Fitting an antibody to a plasmid stabilization system protein

A protein surface that mixes aromatic rings with charges of both signs poses an awkward chemical problem. The rings offer nonpolar area to cover, but burying the charged groups beside them strips away water, a cost that usually has to be repaid with polar partners. The site considered here, on a plasmid stabilization system protein from Alphaproteobacteria, was such a surface, and the binder was an antibody Fv.

The target sequence: MTRPWRLTRQAEESLTEIALWTYETFGPAQAEAYEAELLDCCERIAAGEAVTQGCDVLVPGAEGLRFARAGGHHVVFVEREGAVVVVDVVHQRMDLARRVRELGH

The starting design: VH: QVQLVQSGAEVKKPGASVKVSCKGSGYTFDGYGIHWVRQAPGQRLEWIGEIYPKFGKAYYNQKFKGRVTLTVDISASTAYMELSSLRSEDTAVYYCARNESPRPGDDGMGVWGQGTLVTVSS VL: DVVMTQSPLSLPVTPGEPASISCRSSQSLLTGGGTSDLNWYLQKPGQSPQLLIYGASNRFSGVPDRFSGSGSGTDFTLKISRVEAEDVGVYYCMQDGASPDTFGQGTKVEIK

This is the structural model for those sequences.
């Protein structure tokens, strides 16, 4: 049974930026396919079918924040009241620890 | 035909810097990341970093912190790697390679430059 | 850094026979999508490396189908179903799921 899930405003903005870059770089078909890949990862997280790690291994005190890899990005999320909230989508080579600190609780 | 052509061999003294160029042709240059990898004699391949030309964003192996700078000139379809404070241990063949990704992220390095030998000797 | 360990480090082969190379990572390379961020390269004598396999099991364009990759998570295998003389060189596994990208020690394949 898949838990409900949603995107924060920050996660929506990040997905939009990724889609625009992918569109301009690789064209509309690749942008559509990659967005589907990222959203499929969100679905797997909510279904409990994704390999995930705690962000607390990178940032002490970041308990509750987790991430999964999808393509070249990390999908950062929390679990709240039986739902999954995707809080950001971050390029795999970005300083994830800094971005996690910026998200705050 | 997709190609990466690197600048020629360099001989340097310890403490100097070297800048290796990597010119791409046959594809949309700013659409793909460029990796830099080196191989010291008889050693394994070692990743130096990657640059995404469109955004000018570079990512570095921490091992080279402060000594390596990756840049691009999109109008010349050329990537550059500069390594400073050279040591004899930096003697290696330096390669550029194109990230083979039809999307953001890495799907391997499918196109490689011919390599540039950098020799650091006193 | 993720440590990549190859076995064997030297592999003498007879043309026409199969060959197999193992690669193990110090941490899981499994993505949220169930794929693994593991690539295989061949460096022929005096040449630049060339990509053989990406995503653990996908042959790169132009790579003969005698090359196959398998494995997931931490344990990976490259197989050559029938070794040919032009397959000699050093084979490297490489992970690109965690920064920095890291390579195995290499497996030197040579005719015996």
């Amino acid at each position: 049974m898949t838990r409900p899930w949603r995107l924060t405003r920050q996660a929506e903005e990040s997905l939009t930026e990724i889609a625009l870059w992918t569109y301009e770089t690789f064209g509309p078909a690749q942008a559509e396919a990659y967005e589907a890949e990222l959203l499929d990862c969100c679905e797997r997280i909510a279904a409990g079918e994704a390999v995930t790690q705690g962000c607390d291994v990178l940032v002490p005190g970041a308990e509750g924040l987790r991430f999964a890899r999808a393509g070249g990005h990390h999908v950062v999320f929390v679990e709240r009241e039986g739902a999954v909230v995707v809080v950001d989508v971050v390029h795999q080579r970005m300083d994830l620890a800094r971005r996690v600190r910026e998200l705050g609780h | 035909q997709v190609q990466l052509v690197q600048s020629g061999a360099e001989v340097k003294k310890p403490g100097a810097s070297v800048k290796v160029s990597c010119k791409g042709s046959g594809y949309t240059f700013d659409g793909y990341g460029i990796h830099w990898v080196r191989q010291a004699p008889g050693q394994r391949l070692e990743w130096i970093g990657e640059i995404y030309p469109k955004f000018g964003k570079a990512y570095y192996n921490q091992k080279f912190k402060g000594r390596v700078t990756l840049t691009v000139d999109i109008s010349a379809s050329t990537a550059y790697m500069e390594l400073s404070s050279l040591r004899s241990e930096d003697t290696a063949v330096y390669y550029c390679a194109r990230n083979e990704s039809p999307r953001p992220g890495d799907d391997g390095m499918g196109v490689w430059g011919q390599g540039t030998l950098v020799t650091v000797s006193s | 850094d993720v440590v990549m360990t190859q076995s064997p480090l030297s592999l003498p082969v007879t043309p026409g026979e199969p060959a197999s190379i193992s690669c193990r990572s110090s941490q899981s390379l499994l993505t949220g999508g169930g794929t693994s961020d593991l690539n295989w390269y061949l460096q022929k004598p005096g040449q630049s490396p060339q990509l053989l396999i990406y995503g653990a099991s996908n042959r790169f364009s132009g790579v003969p189908d005698r090359f196959s990759g398998s494995g997931s998570g931490t344990d990976f295998t490259l197989k050559i179903s029938r070794v040919e003389a032009e397959d000699v060189g050093v084979y490297y596994c490489m992970q690109d799921g965690a920064s920095p990208d890291t390579f195995g020690q290499g497996t030197k394949v040579e005719i015996k």

All structures and effects on binding below were computed, so they are plausible guesses rather than measurements. Residues are numbered sequentially along each chain, and each variant was made from the running best and compared with it.

The first variant carried light-chain G33K, in CDR-L1. The starting design could not be placed reliably on the target, so the glycine had no contacts to read. Predicted affinity rose sharply, and the variant became the running best. The lysine only grazed target E37 and R44, too little to explain so large a change. Attraction to the glutamate may have helped, as may removing a flexible glycine from a glycine-rich loop.

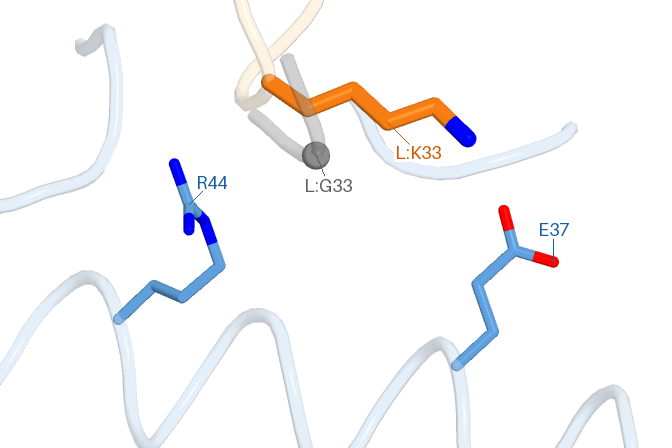
Light-chain G33K with target E37 and R44, showing the old side chain in gray, the new one in orange and target residues in blue. These views use one predicted model apiece and draw its polar contacts as dashes; the discussion ignores those that don't recur across predictions.

Heavy-chain Y52L replaced a CDR-H2 tyrosine that lay against target W21 and F26. The variant ranked worse and was set aside. Leucine still reached W21 but lost F26. Being hydrophobic was apparently not enough here, and the broad tyrosine ring was probably better shaped to span both aromatic neighbors.

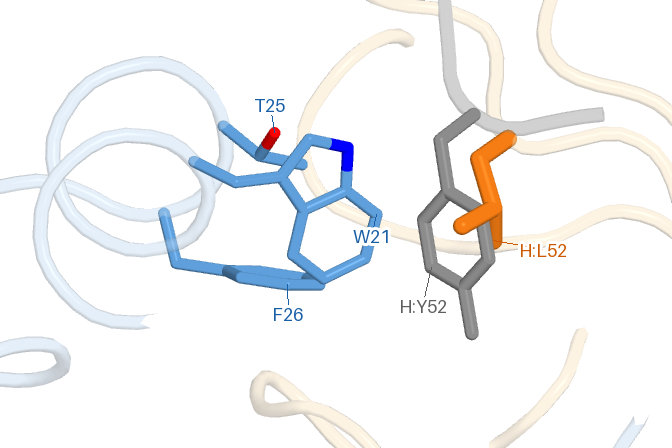
Heavy-chain Y52L with target W21, T25 and F26.

Light-chain A98D put an acid in CDR-L3, where alanine had made no consistent contact with the target. Predicted affinity was about the same, and the alanine stayed. The aspartate formed a salt bridge with target R69 and a hydrogen bond to H74. Meanwhile, light-chain D37 lost its own salt bridge to R69, and light-chain S99 lost a hydrogen bond to target R93. The new interactions seem to have been traded for old ones, with little net benefit.

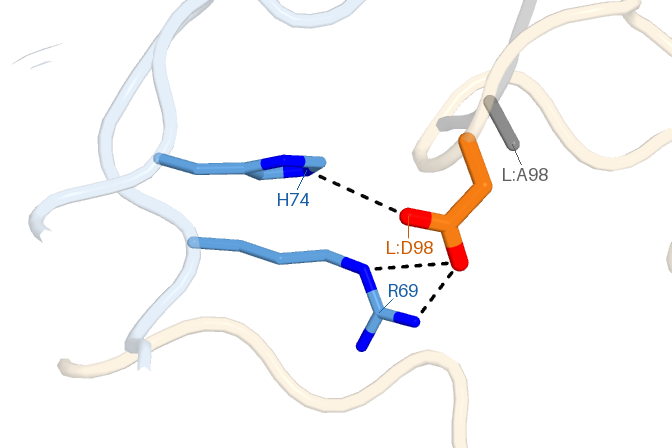
Light-chain A98D with target R69 and H74.

In CDR-H3, heavy-chain R103L removed an arginine that rested on target Y34 and formed a salt bridge with E37. This variant scored far below the running best. Leucine found company in target F26, Q30 and Y34, but it could not pair with the glutamate. Light-chain K33 took up a salt bridge with E37 instead, while heavy-chain P104 lost contact with target T22 and light-chain S99 lost its bond to target R93. The added packing and substitute charge pair apparently could not make up for the arginine and the contacts lost with it.

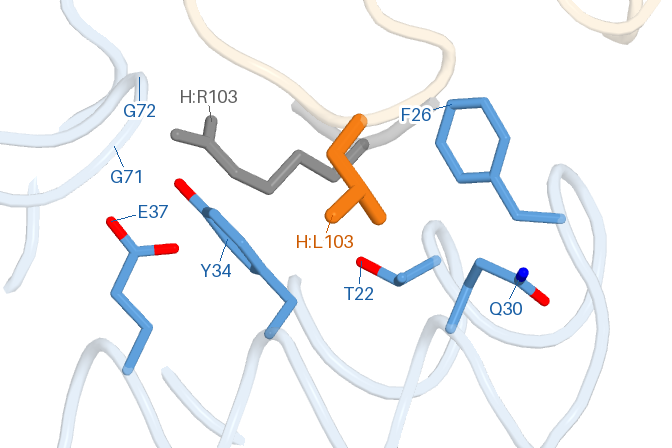
Heavy-chain R103L with target residues including F26, Q30, Y34 and E37.

Heavy-chain R103Q exchanged the same arginine, the partner of target Y34 and E37, for a neutral polar side chain. Predicted affinity fell steeply, and the arginine was kept. No reliable placement emerged, so there were no new contacts to inspect. With both leucine and glutamine faring so poorly, the position probably depended on positive charge, long reach or both.

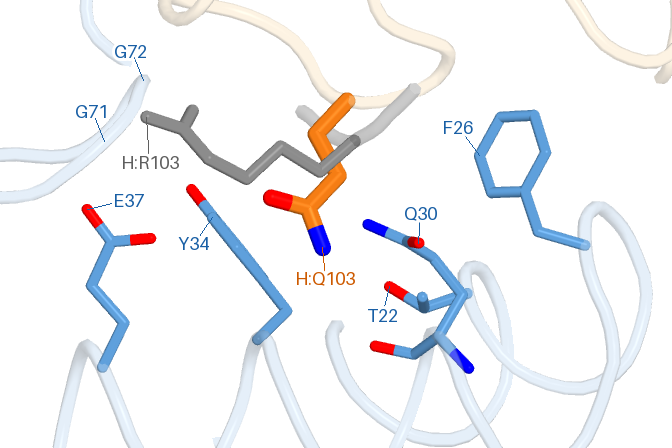
Heavy-chain R103Q with target residues including F26, Q30, Y34 and E37.

Heavy-chain K54P changed a CDR-H2 lysine that ran alongside target E24 and T25. It ranked far worse and was dropped, with the arrangement of the complex left uncertain. Proline restricts the backbone and lacks an amide hydrogen, so it could have distorted the loop. It also removed a positive charge next to a target acid, and this variant alone could not separate those effects.

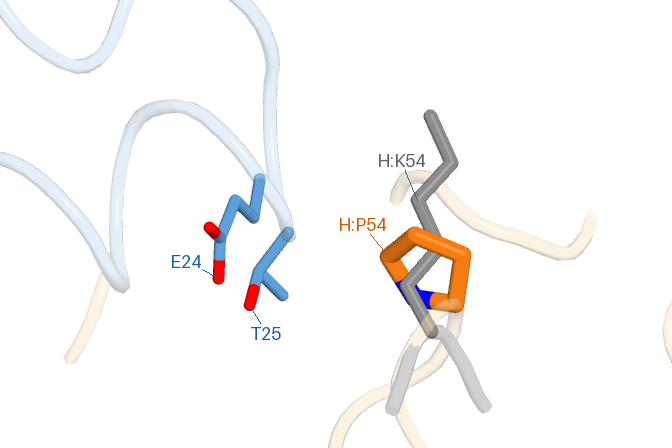
Heavy-chain K54P with target E24 and T25.

Heavy-chain K54F put an aromatic ring in place of that lysine beside target E24 and T25. Predicted affinity was much lower, and the lysine remained. Again the antibody had no dependable position on the target. Phenylalanine does not constrain a backbone as proline does, so the simplest shared explanation was the loss of lysine itself. A flexible, positive side chain plausibly suited this polar, acidic stretch of helix, even without a modelled salt bridge.

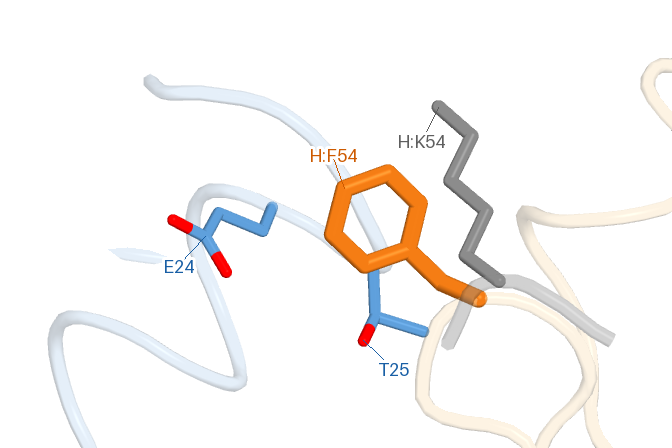
Heavy-chain K54F with target E24 and T25.

Farther along CDR-H2, heavy-chain Y59Q replaced a tyrosine that leaned on target H91 and R93. The variant underperformed in silico by a wide margin and was not kept. Its placement was too uncertain to assign contacts to the glutamine. Aromatic faces pack well against histidine rings and the flat end of arginine, and a smaller, more flexible amide probably could not offer the same support.

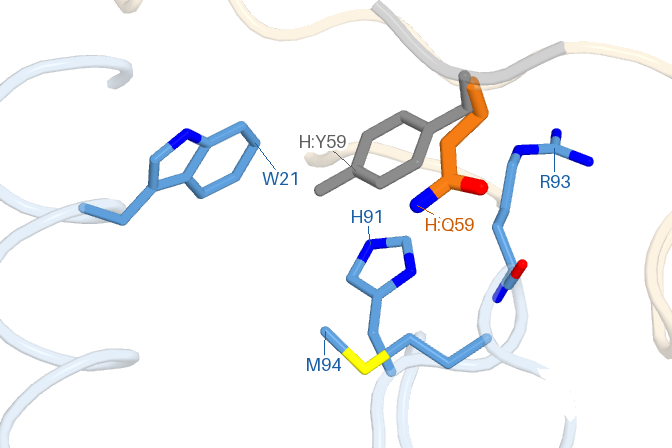
Heavy-chain Y59Q, laid onto the earlier design's pose, with target W21, H91, R93 and M94.

Light-chain G32S added a small side chain to a CDR-L1 glycine whose backbone was hydrogen-bonded to the backbones of target V51 and R69. The variant scored above the running best and took its place. Serine preserved those bonds, engaged target R44 through both its backbone and its hydroxyl, and made a side-chain hydrogen bond to the backbone of R69. It was probably small enough to leave the close backbone pairing intact while satisfying nearby polar groups.

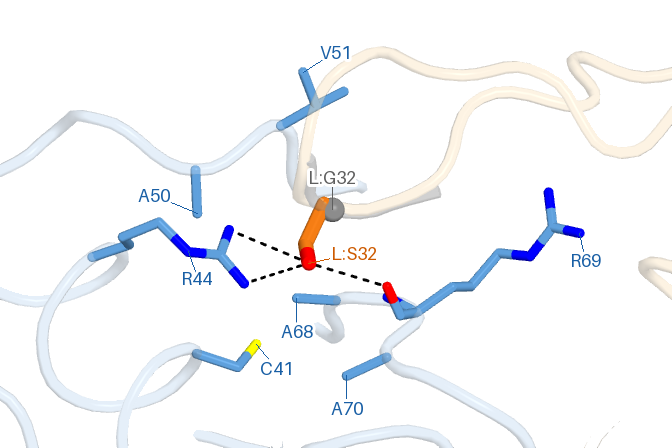
Light-chain G32S with target residues including R44, V51 and R69.

Heavy-chain G33A added a methyl group in CDR-H1, at a glycine with no persistent target contact. The ranking was essentially unchanged, and the replacement was not carried forward. Alanine found no steady partner either, although heavy-chain P102 settled against target Q30. The position seemed to tolerate the methyl without having a use for it.

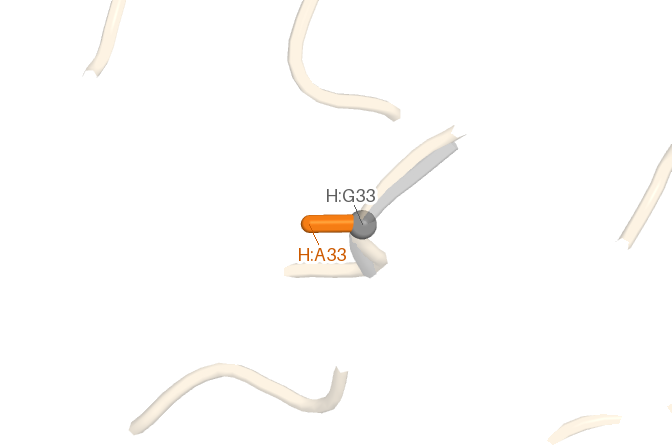
Heavy-chain G33A, with no target residue near enough to be drawn.

Heavy-chain P102L altered a CDR-H3 proline that only brushed target F26 and Q30. Predicted affinity held roughly level, so the proline stayed. Leucine made the same glancing contacts, and elsewhere heavy-chain F55 came to rest on target W21. A larger hydrophobic group likely offered little at a position so loosely engaged with the target.

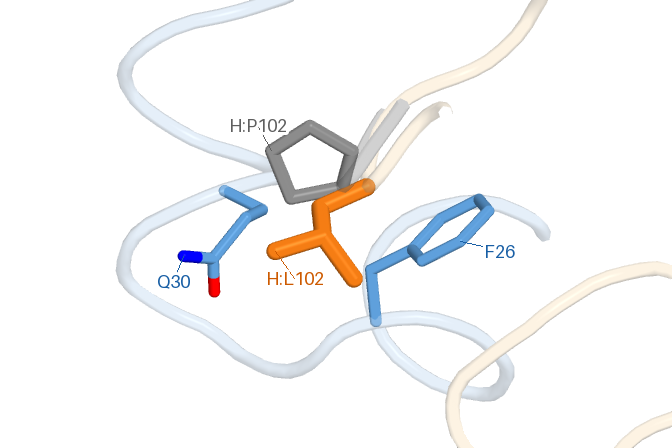
Heavy-chain P102L with target F26 and Q30.

Heavy-chain F55T replaced a CDR-H2 phenylalanine that sat against target E24. Predicted affinity was higher, making this the new running best. Threonine retained the contact with E24 and also touched T25. A compact side chain with a hydroxyl was probably a better neighbor for these polar residues than a large nonpolar ring.

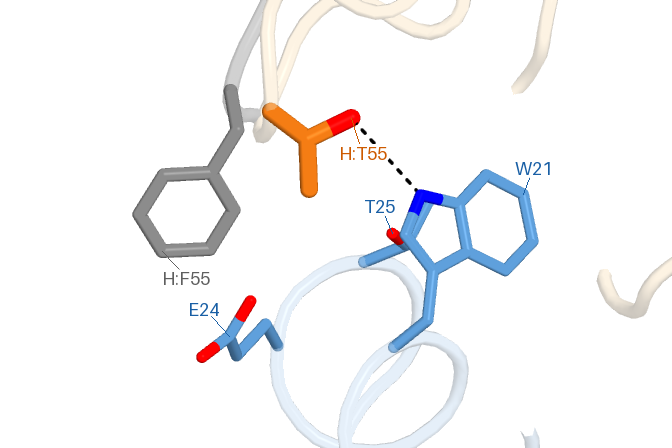
Heavy-chain F55T with target W21, E24 and T25.

Light-chain G97F introduced a ring in CDR-L3, where glycine had met target R69 through a backbone hydrogen bond. The variant outperformed the running best in silico and was carried forward. Phenylalanine kept that bond and nestled against target F67, R69 and H74, whose flat groups likely made a good seat for it. The surroundings shifted too. Light-chain T31 came against R69, and the backbone of light-chain D96 bonded to target R69 and Q92. Light-chain L29 and L30 gave up their backbone bonds to R69, and heavy-chain R103 lost its packing with target Y34. The gain may therefore have reflected this rearrangement as well as the ring's own contacts.

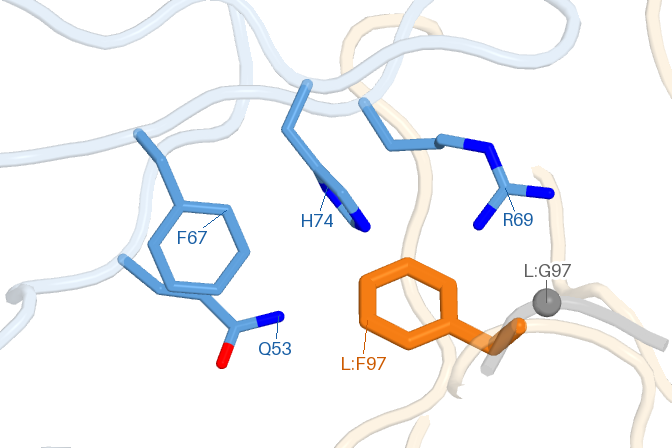
Light-chain G97F with target Q53, F67, R69 and H74.

Light-chain L30V shortened a CDR-L1 leucine that touched target V51. It scored about even with the running best, which kept its leucine. Valine maintained the V51 contact and added packing and a backbone hydrogen bond with target Q53. Why these additions brought no benefit was unclear from the contacts, but either aliphatic residue seemed adequate.

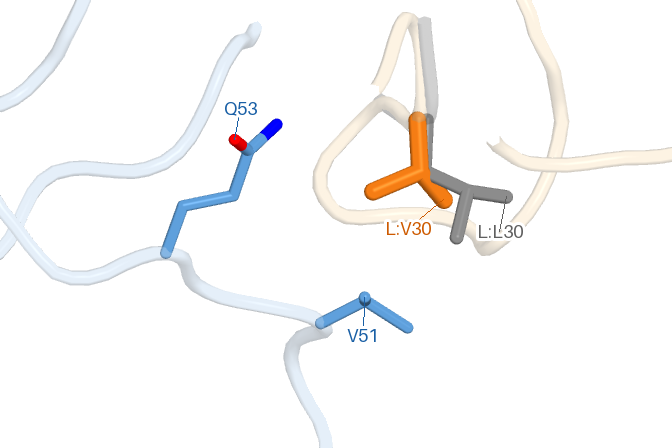
Light-chain L30V with target V51 and Q53.

Light-chain D101Y replaced a CDR-L3 aspartate that formed a salt bridge with target R93. Predicted affinity fell, and the aspartate was retained. Tyrosine hydrogen-bonded to target Q92 and lay against both Q92 and R93. Heavy-chain E50 gained packing with R93, heavy-chain Y52 gained a hydrogen bond to it, and heavy-chain Y59 reached target M94, while light-chain D96 lost its backbone bond to target R69. Despite the new contacts, an enclosed arginine was probably better served by a nearby negative charge.

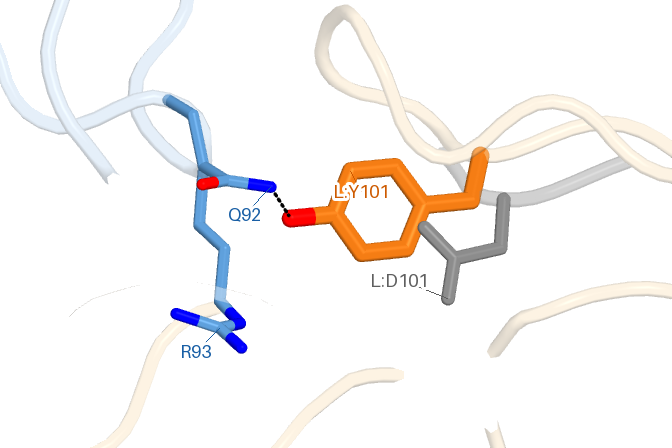
Light-chain D101Y with target Q92 and R93.

The best design overall combined light-chain G32S/G33K/G97F with heavy-chain F55T. It ranked far better than the start, and its interface was predicted with confidence.

Its sequence: VH: QVQLVQSGAEVKKPGASVKVSCKGSGYTFDGYGIHWVRQAPGQRLEWIGEIYPKTGKAYYNQKFKGRVTLTVDISASTAYMELSSLRSEDTAVYYCARNESPRPGDDGMGVWGQGTLVTVSS VL: DVVMTQSPLSLPVTPGEPASISCRSSQSLLTSKGTSDLNWYLQKPGQSPQLLIYGASNRFSGVPDRFSGSGSGTDFTLKISRVEAEDVGVYYCMQDFASPDTFGQGTKVEIK

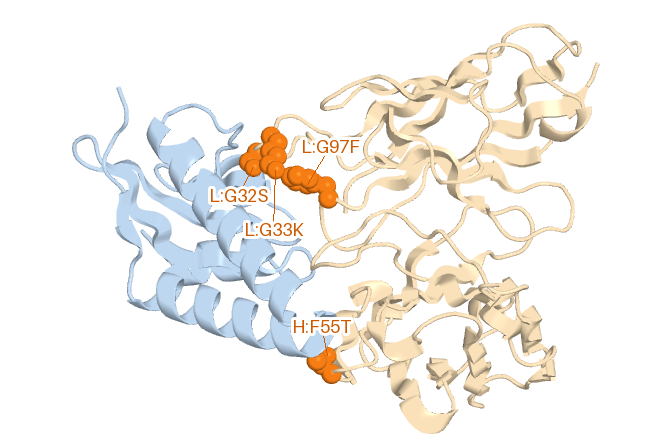
The whole final complex, with the target in pale blue, the binder in pale orange and side chains that differ from the start as orange spheres.

Along the target's helical patch, the predictions favored matching rings to rings and polar residues to the polar rim. Heavy-chain Y52 and P104 covered target W21 and F26, although the proline was never varied. Heavy-chain K54 and the small T55 lay by target E24 and T25, with T55 also hydrogen-bonding to W21 in the final model. Heavy-chain R103 supplied a long, positive side chain for target E37.

Around target R69, the predictions favored close backbone pairing with a small hydroxyl at light-chain S32, an aromatic ring at light-chain F97, and lysine over glycine at light-chain position 33, next to target R44. Light-chain D37 provided the countercharge for R69. Target R93 was held by the acids of heavy-chain E50 and D106 and light-chain D101, and flanked by the rings of heavy-chain W47 and Y59. Of that group, only D101 and Y59 were tested.

The replacements to avoid, by these predictions, were those that removed the charge at heavy-chain K54, heavy-chain R103 or light-chain D101, or the ring at heavy-chain Y52 or Y59. Extra bulk at loosely engaged positions made little difference, and new packing did not raise predicted affinity when it came at the price of a salt bridge.